The starting design is a nanobody modelled against an acyl carrier protein from Nocardia.

Target sequence: MDTVEKIRVIVAEQSGRPLGDIGPYSDLMTDLGLDSLQIVEIFVQVEDACGVRIPEKDTAGWRTVGDIVNYVVAKVN

Starting nanobody sequence: QVQLVETGGGLVQPGGSLRLSCTASGFTFSSYWMTWYRQAPGKQRELVAVIETDPNLANYTDSVRGRFTISRDNTKNMVYLQMNSLKPEDTAVYYCNVVLNDSWGQGTQVTVSS

Here is the predicted structure of the unmutated complex.
Amino acid sequence: MDTVEKIRVIVAEQSGRPLGDIGPYSDLMTDLGLDSLQIVEIFVQVEDACGVRIPEKDTAGWRTVGDIVNYVVAKVN
Amino acid sequence: QVQLVETGGGLVQPGGSLRLSCTASGFTFSSYWMTWYRQAPGKQRELVAVIETDPNLANYTDSVRGRFTISRDNTKNMVYLQMNSLKPEDTAVYYCNVVLNDSWGQGTQVTVSS
Repeated sequence: MDTVEKIRVIVAEQSGRPLGDIGPYSDLMTDLGLDSLQIVEIFVQVEDACGVRIPEKDTAGWRTVGDIVNYVVAKVN
Repeated sequence: QVQLVETGGGLVQPGGSLRLSCTASGFTFSSYWMTWYRQAPGKQRELVAVIETDPNLANYTDSVRGRFTISRDNTKNMVYLQMNSLKPEDTAVYYCNVVLNDSWGQGTQVTVSS
């Protein structure tokens, strides 16, 4: 499973939404209804699944699934 | 460098209460989300609660919702965890952290036993 799909699956599982609802412009809170605990869990699970570190300072201004994907893809390539 | 000191743990009977404290330094405390984690023997560390920069915005894992309350005092760089209605399964070492930080304090032991 590629990196983008890993992230989309993690977000779908945490939000309880169908995988098809998870796109790059999906806002984590307003579109997907995630709360702060769920968002922290997503970041942790993404670190573990993708073998990357996501320092808190790098998450400033992140709102969408695409923000996570773009960061992680840059780190793994 | 981030430094975290957890205190307030102890031995308590089921149904009891404890208040944990966390002193944080080495970063601009008021600008970051803060977390509590716990780790029971032989288990992975698990996220328990998150409080946002707005102290009125907090969220909890299902197993502690309604029993635990996270709070913060931005003037003292302190995070707290009020734990009520404690159960044996709450037995763990409790750690605070700034969100996504990968270094940890020593934690504080909470033991719930009759």

Numbering runs sequentially along each chain, not by an antibody scheme. Every structure and binding outcome here is computed, not measured.

The nanobody sits on a largely helical surface. Its Trp33 (CDR1), framework Leu47 and Val50 (CDR2) gather around the target's Val40, with Leu47 and Val50 also covering Leu37. In CDR2, Glu52 and Asn59 meet the target's Ser36, while Tyr32 in CDR1 rests on its Glu56. In CDR3, Val99 lies against the target's Val40 and Glu56, Leu100 against Phe43, Ile54 and Glu56, and Asp102 forms a salt bridge with Arg53.

Each trial changes the parent, meaning the best design so far.

## Trial 1: positions 32 and 102

Applied to the starting design, Tyr32Ser with Asp102Pro is predicted to favor binding. The small serine only grazes the target's Glu56, where tyrosine packed. Proline stays against the target's Arg53 but gives up the salt bridge. These losses do not explain the gain, and neither change can be credited alone. Both enter the parent.

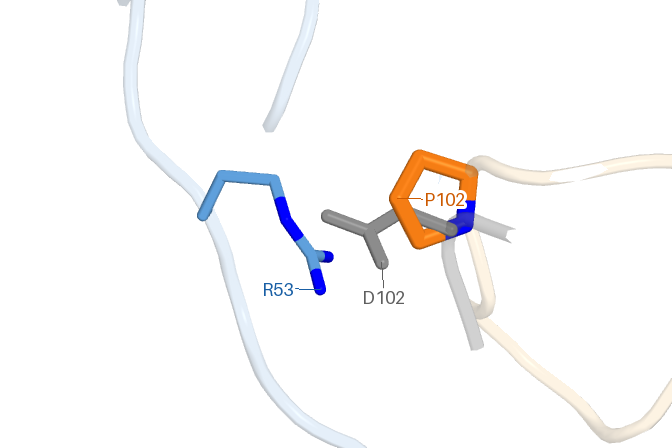
Asp102Pro beside the target's Arg53, with the old side chain gray, the new one orange and target residues blue. Only one of the repeated predictions is pictured each time, with dashes for its possible hydrogen bonds; the text goes by what most predictions agree on, which may be fewer bonds.

## Trial 2: position 31

Here Ser31Thr is examined, and predicted binding is essentially unaffected. Both side chains barely reach the target's Glu56, so the added methyl group probably has little to act on. The parent keeps serine.

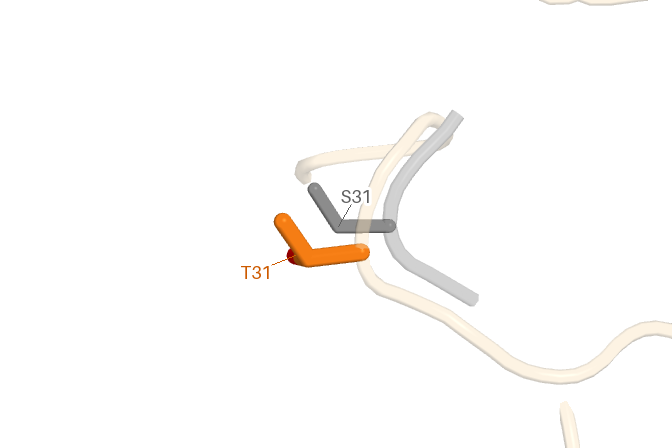
Ser31Thr, with no target residue near enough to draw.

## Trial 3: positions 52 and 100

The computed verdict on Glu52Tyr with Leu100Tyr is greatly reduced binding. In the parent, Glu52 lies against the target's Ser36, and Leu100 against Phe43 and Ile54, with a backbone hydrogen bond to Arg53. The variant cannot be placed reliably. Either ring might crowd its site, and neither is kept.

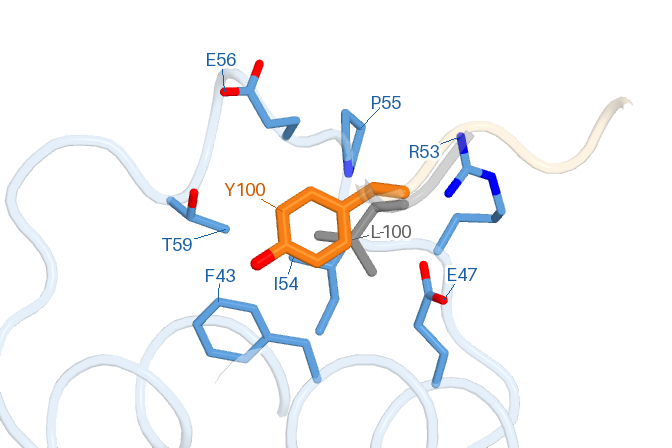
Leu100Tyr laid onto the parent's pose, near the target's Phe43, Arg53 and Ile54.

## Trial 4: position 102

Next comes Pro102Arg, which is predicted to enhance binding. Where proline rested on the target's Arg53, arginine forms salt bridges with its Glu47 and Asp48. Pairing with these acids apparently outweighs the like charge of Arg53 nearby. Elsewhere, the binder's Ser32 and the backbone of Trp33 gain hydrogen bonds to the target's Glu56. This variant becomes the parent.

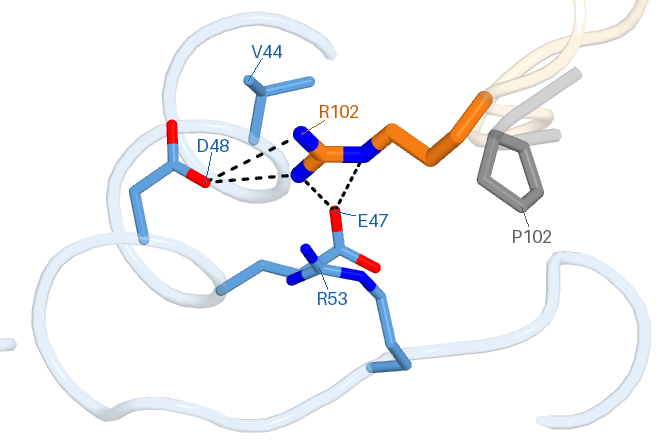
Pro102Arg with the target's Glu47, Asp48 and Arg53.

## Trial 5: position 50

The Val50Ile variant shows a large loss in predicted affinity. Valine packs against the target's Leu37 and Val40, while isoleucine yields no dependable pose. Both are hydrophobic and branched, which suggests that this spot lacks room for even one more carbon. Valine stays.

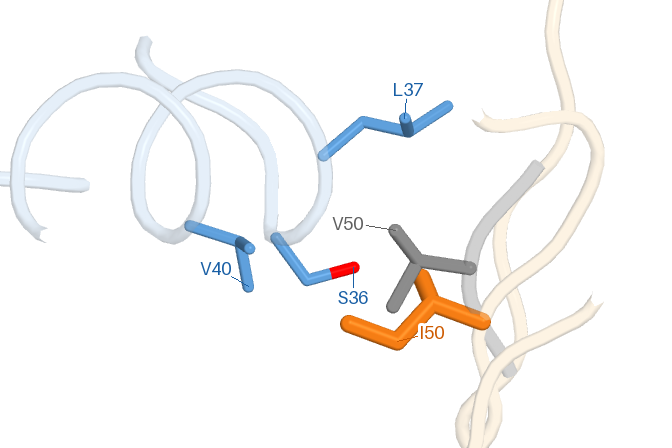
Val50Ile beside the target's Ser36, Leu37 and Val40.

## Trial 6: position 100

The Leu100Phe variant is expected to bind far less tightly than the parent. Leucine now nestles among the target's Phe43, Val44 and Ile54, but with phenylalanine the placement becomes uncertain. A flat, rigid ring may suit this hydrophobic patch poorly, so being nonpolar seems insufficient. Leucine stays.

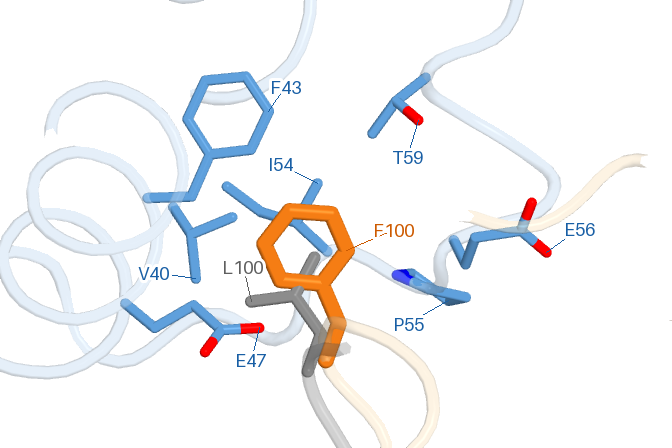
Leu100Phe among target residues including Phe43 and Ile54.

## Trial 7: position 31

Applied to the parent, Ser31Ala is about binding-neutral in the prediction. Alanine, like serine, only skims the target's Glu56, suggesting that the hydroxyl contributes little. The change is not adopted.

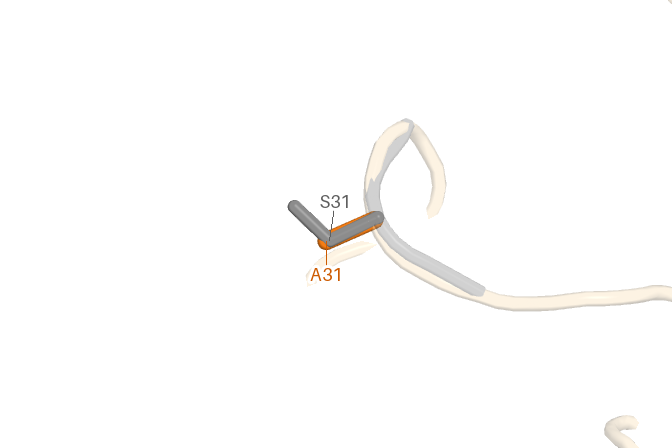
Ser31Ala, too far from the target for any of its residues to appear.

## Trial 8: position 32

Here Ser32Pro is examined, and modelled binding is sharply diminished. Proline has no hydroxyl to continue serine's hydrogen bond to the target's Glu56. The Trp33 backbone also loses its bond to Glu56, and Arg102 its bridge to the target's Asp48. New packing, of Val50 on the target's Ser36 and Val98 on Glu56, apparently fails to compensate. Serine stays.

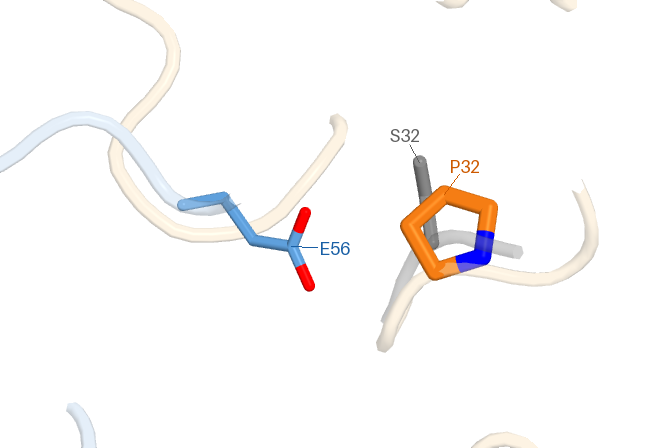
Ser32Pro beside the target's Glu56.

## Trial 9: position 52

The predicted verdict on Glu52Asn is much weaker binding. Glutamate packs against the target's Ser36, whereas the shorter, neutral asparagine leaves no convincing pose. Reach or charge may matter, though that modest contact does not explain so large a loss. Glutamate stays.

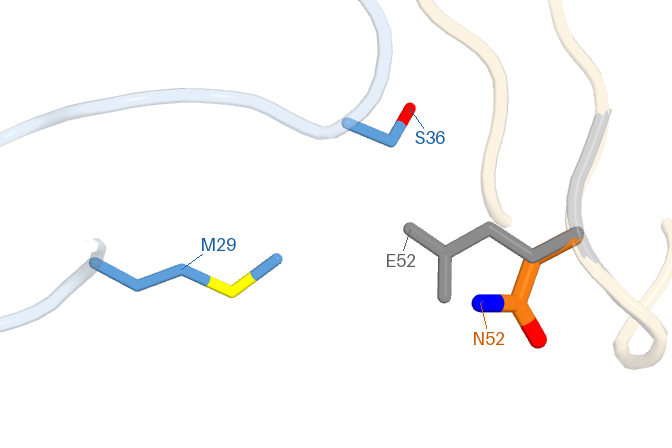
Glu52Asn laid onto the parent's pose, near the target's Met29 and Ser36.

## Trial 10: positions 50 and 102

Next come Val50Met and Arg102Lys, together predicted to reduce binding greatly. No trustworthy pose emerges. Methionine might overfill valine's place on the target's Leu37 and Val40, as isoleucine seems to. Lysine keeps the charge that pairs with the target's Glu47 and Asp48, but lacks arginine's broad guanidinium group. The effects cannot be separated, and both changes are dropped.

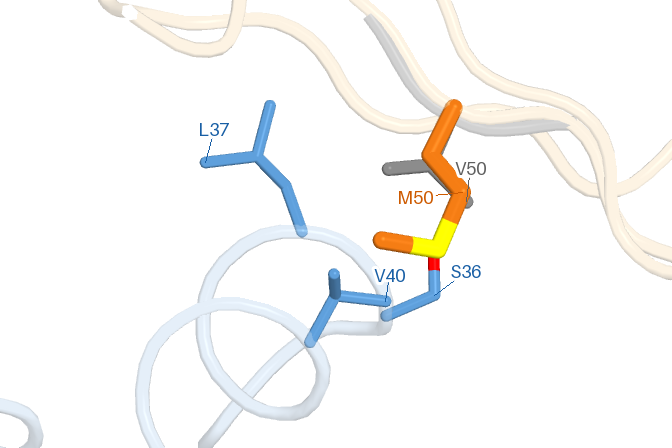
Val50Met laid onto the parent's pose, beside the target's Ser36, Leu37 and Val40.

## Trial 11: position 31

The Ser31Pro variant shows a loss in computed affinity. Contact with the target's Glu56 is marginal before and after, so it offers no explanation. Since threonine and alanine are tolerated, proline's constraint on the CDR1 backbone is a plausible cause. The parent stands.

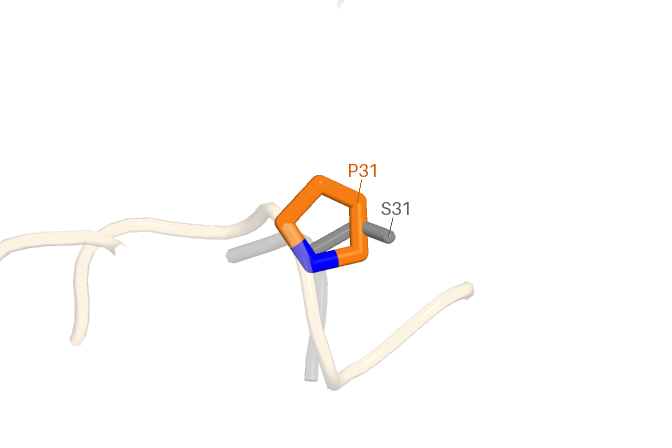
Ser31Pro, with no target residue within drawing range.

## Trial 12: position 100

The Leu100Arg variant is predicted to bind much less tightly than the parent. Arginine still touches the target's Phe43, meets Glu56, forms a salt bridge with Glu47 and hydrogen-bonds to the backbone of Ile54. However, leucine's packing on Val44 and Ile54 disappears, and the binder's Val99 leaves the target's Val40. The new polar contacts seem a poor trade for hydrophobic fit. Leucine stays.

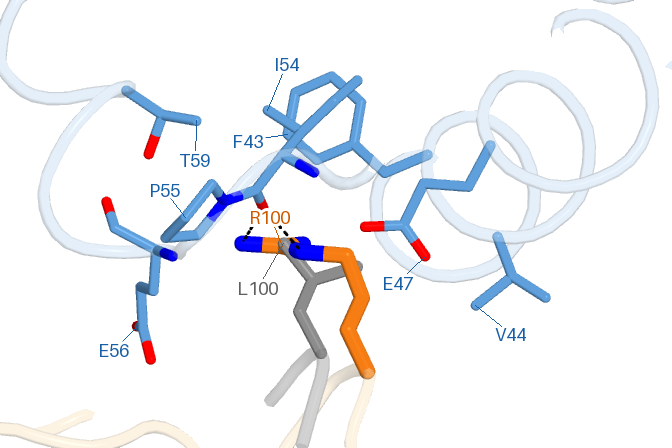
Leu100Arg with the target's Phe43, Glu47 and Ile54.

## Trial 13: position 99

Applied to the parent, Val99Phe is expected to disfavor binding. The ring keeps valine's contacts with the target's Val40 and Glu56 and adds Phe43. The binder's Trp33 also gains the target's Met29 and Ile39, and Val50 gains Ser36. The added contacts do not explain the decline, though a rigid ring may fit awkwardly. The change is dropped.

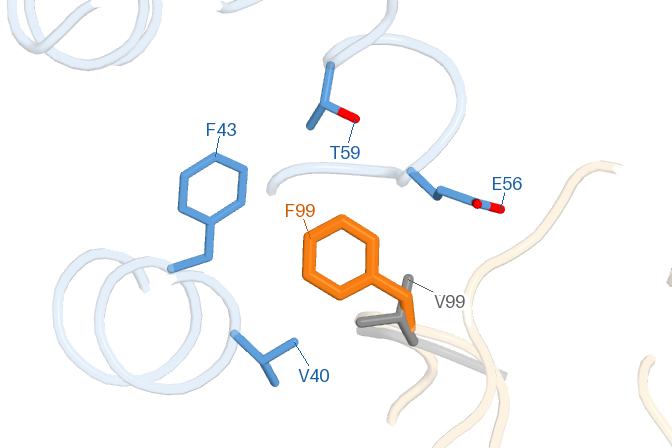
Val99Phe with the target's Val40, Phe43 and Glu56.

## Trial 14: position 32

Here Ser32Gly is examined, and predicted binding is greatly diminished. The hydrogen bonds from Ser32 and the Trp33 backbone to the target's Glu56 vanish. Flexible glycine and rigid proline share this result, which points to the missing hydroxyl as the likely cause. Serine stays.

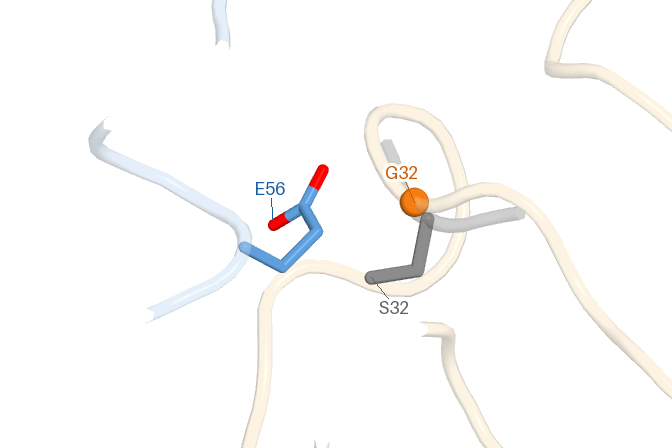
Ser32Gly beside the target's Glu56.

## Trial 15: position 100

The modelled verdict on Leu100Asp is severely reduced binding, with no credible pose. Aspartate would put a negative charge where leucine covers the target's Phe43, Val44 and Ile54, close to the acidic Glu47 and Glu56. Burying it there is probably costly. The parent is unchanged.

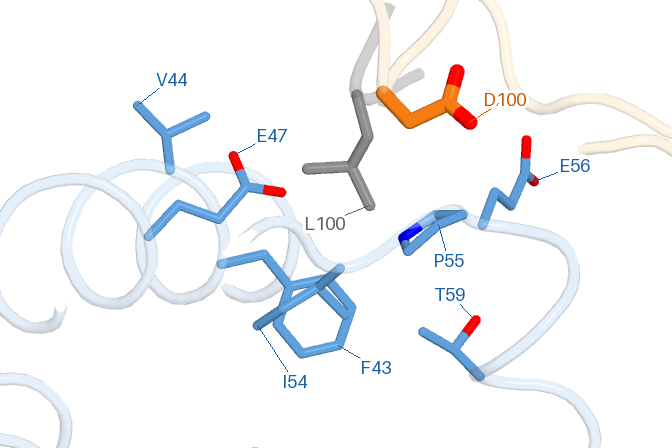
Leu100Asp among the target's Phe43, Val44, Glu47, Ile54 and Glu56.

## Trial 16: position 100

Next comes Leu100Asn, predicted to reduce binding. Asparagine retains the target's Phe43 and Ile54, adds Pro55 and hydrogen-bonds to the Ile54 backbone, but loses Val44. The binder's Trp33 gains packing on the target's Met29 and Ile39 while losing its backbone bond to Glu56, and Val50 gains Ser36. A neutral side chain near leucine's size seems less disruptive than a charge or ring, yet too polar. Leucine stays.

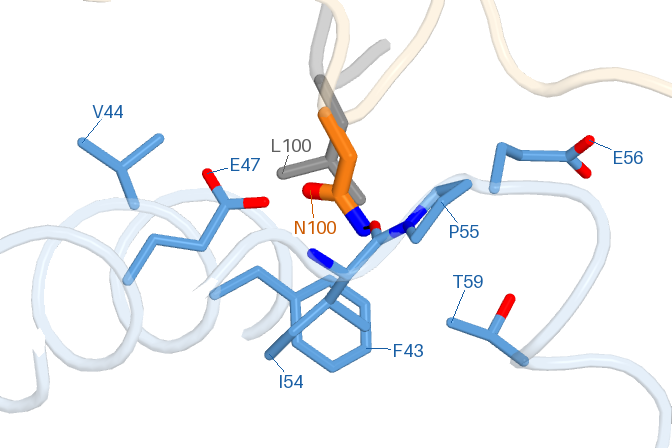
Leu100Asn with the target's Phe43, Val44, Ile54 and Pro55.

## Trial 17: position 102

The Arg102Ser variant shows a steep loss in predicted affinity. Short, uncharged serine only brushes the target's Arg53, and the salt bridges to Glu47 and Asp48 are gone. So are the bonds from Ser32 and Trp33 to the target's Glu56. These arrived with arginine, suggesting that it steadies the whole pose. Arginine stays.

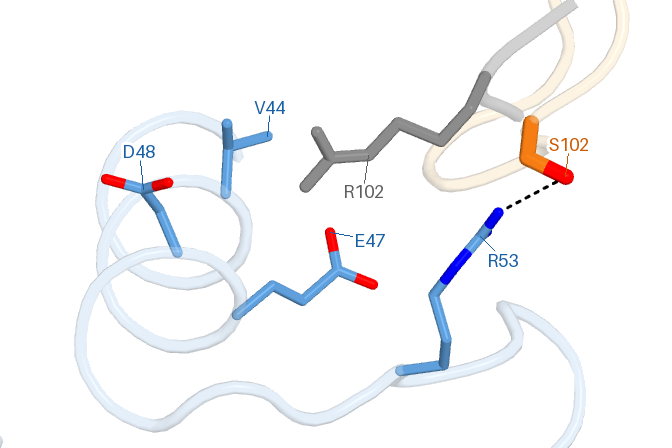
Arg102Ser with the target's Glu47, Asp48 and Arg53.

## Trial 18: position 99

The Val99Met variant is computed to bind more tightly than the parent. Methionine keeps the target's Val40 and Glu56 and extends to Phe43, while the binder's Val50 gains Ser36. Phenylalanine reaches the same residues yet fares worse, so the advantage probably lies in a slim, flexible chain that adapts to the surface. Met99 enters the parent.

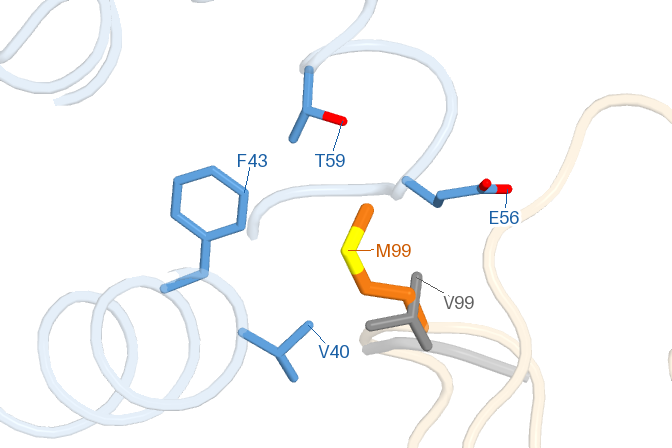
Val99Met with the target's Val40, Phe43 and Glu56.

## Trial 19: positions 59 and 102

Applied to the parent, Asn59Pro with Arg102Gln is predicted to disfavor binding strongly, and the pose is unresolved. Asn59 rests on the target's Asp35 and hydrogen-bonds to Ser36, a bond proline's side chain cannot make. Neutral glutamine cannot form salt bridges with the target's Glu47 and Asp48. Either could be responsible, and neither is kept.

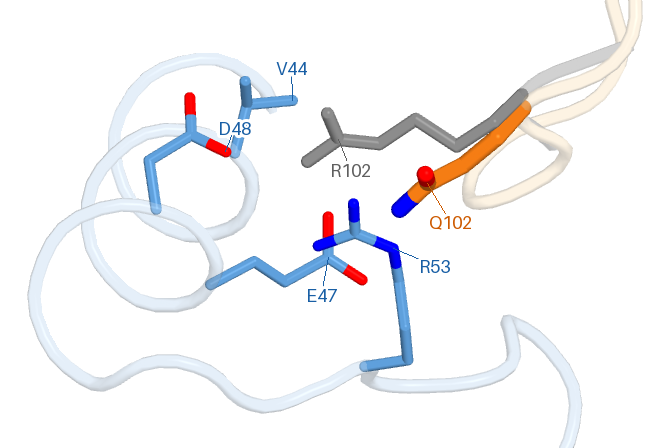
Arg102Gln laid onto the parent's pose, near the target's Glu47, Asp48 and Arg53.

## The resulting design

The best design comes from trial 18 and carries Tyr32Ser, Val99Met and Asp102Arg, the last reached by way of proline. Its predicted binding is far better than the start's, although confidence in the modelled interface is only moderate.

Final nanobody sequence: QVQLVETGGGLVQPGGSLRLSCTASGFTFSSSWMTWYRQAPGKQRELVAVIETDPNLANYTDSVRGRFTISRDNTKNMVYLQMNSLKPEDTAVYYCNVMLNRSWGQGTQVTVSS

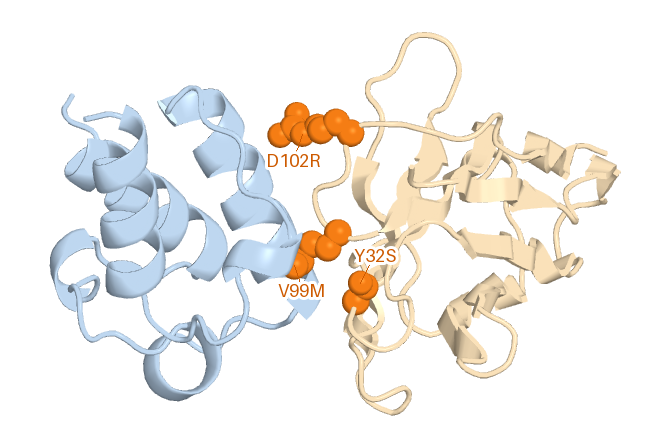
The whole final complex, target pale blue and binder pale orange, with side chains that differ from the start as orange spheres.

## What this target wants

The predictions favor closely fitted aliphatic side chains over the target's Leu37, Val40, Phe43, Val44 and Ile54. In the binder, that means compact valine at 50, flexible methionine at 99 and leucine at 100. Trp33 and Leu47 complete this surface but are never varied.

Around that core, the predictions favor arginine at binder position 102 for the target's Glu47 and Asp48, serine at 32 for Glu56, and glutamate at 52 beside Ser36. Asn59 also bonds to Ser36, though it is never tested alone. Position 31 accepts serine, threonine or alanine.

They argue against extra bulk at 50, phenylalanine at 99 or 100, polar or charged residues at 100, proline at 31 or 32, and giving up the hydroxyl at 32 or the positive charge at 102.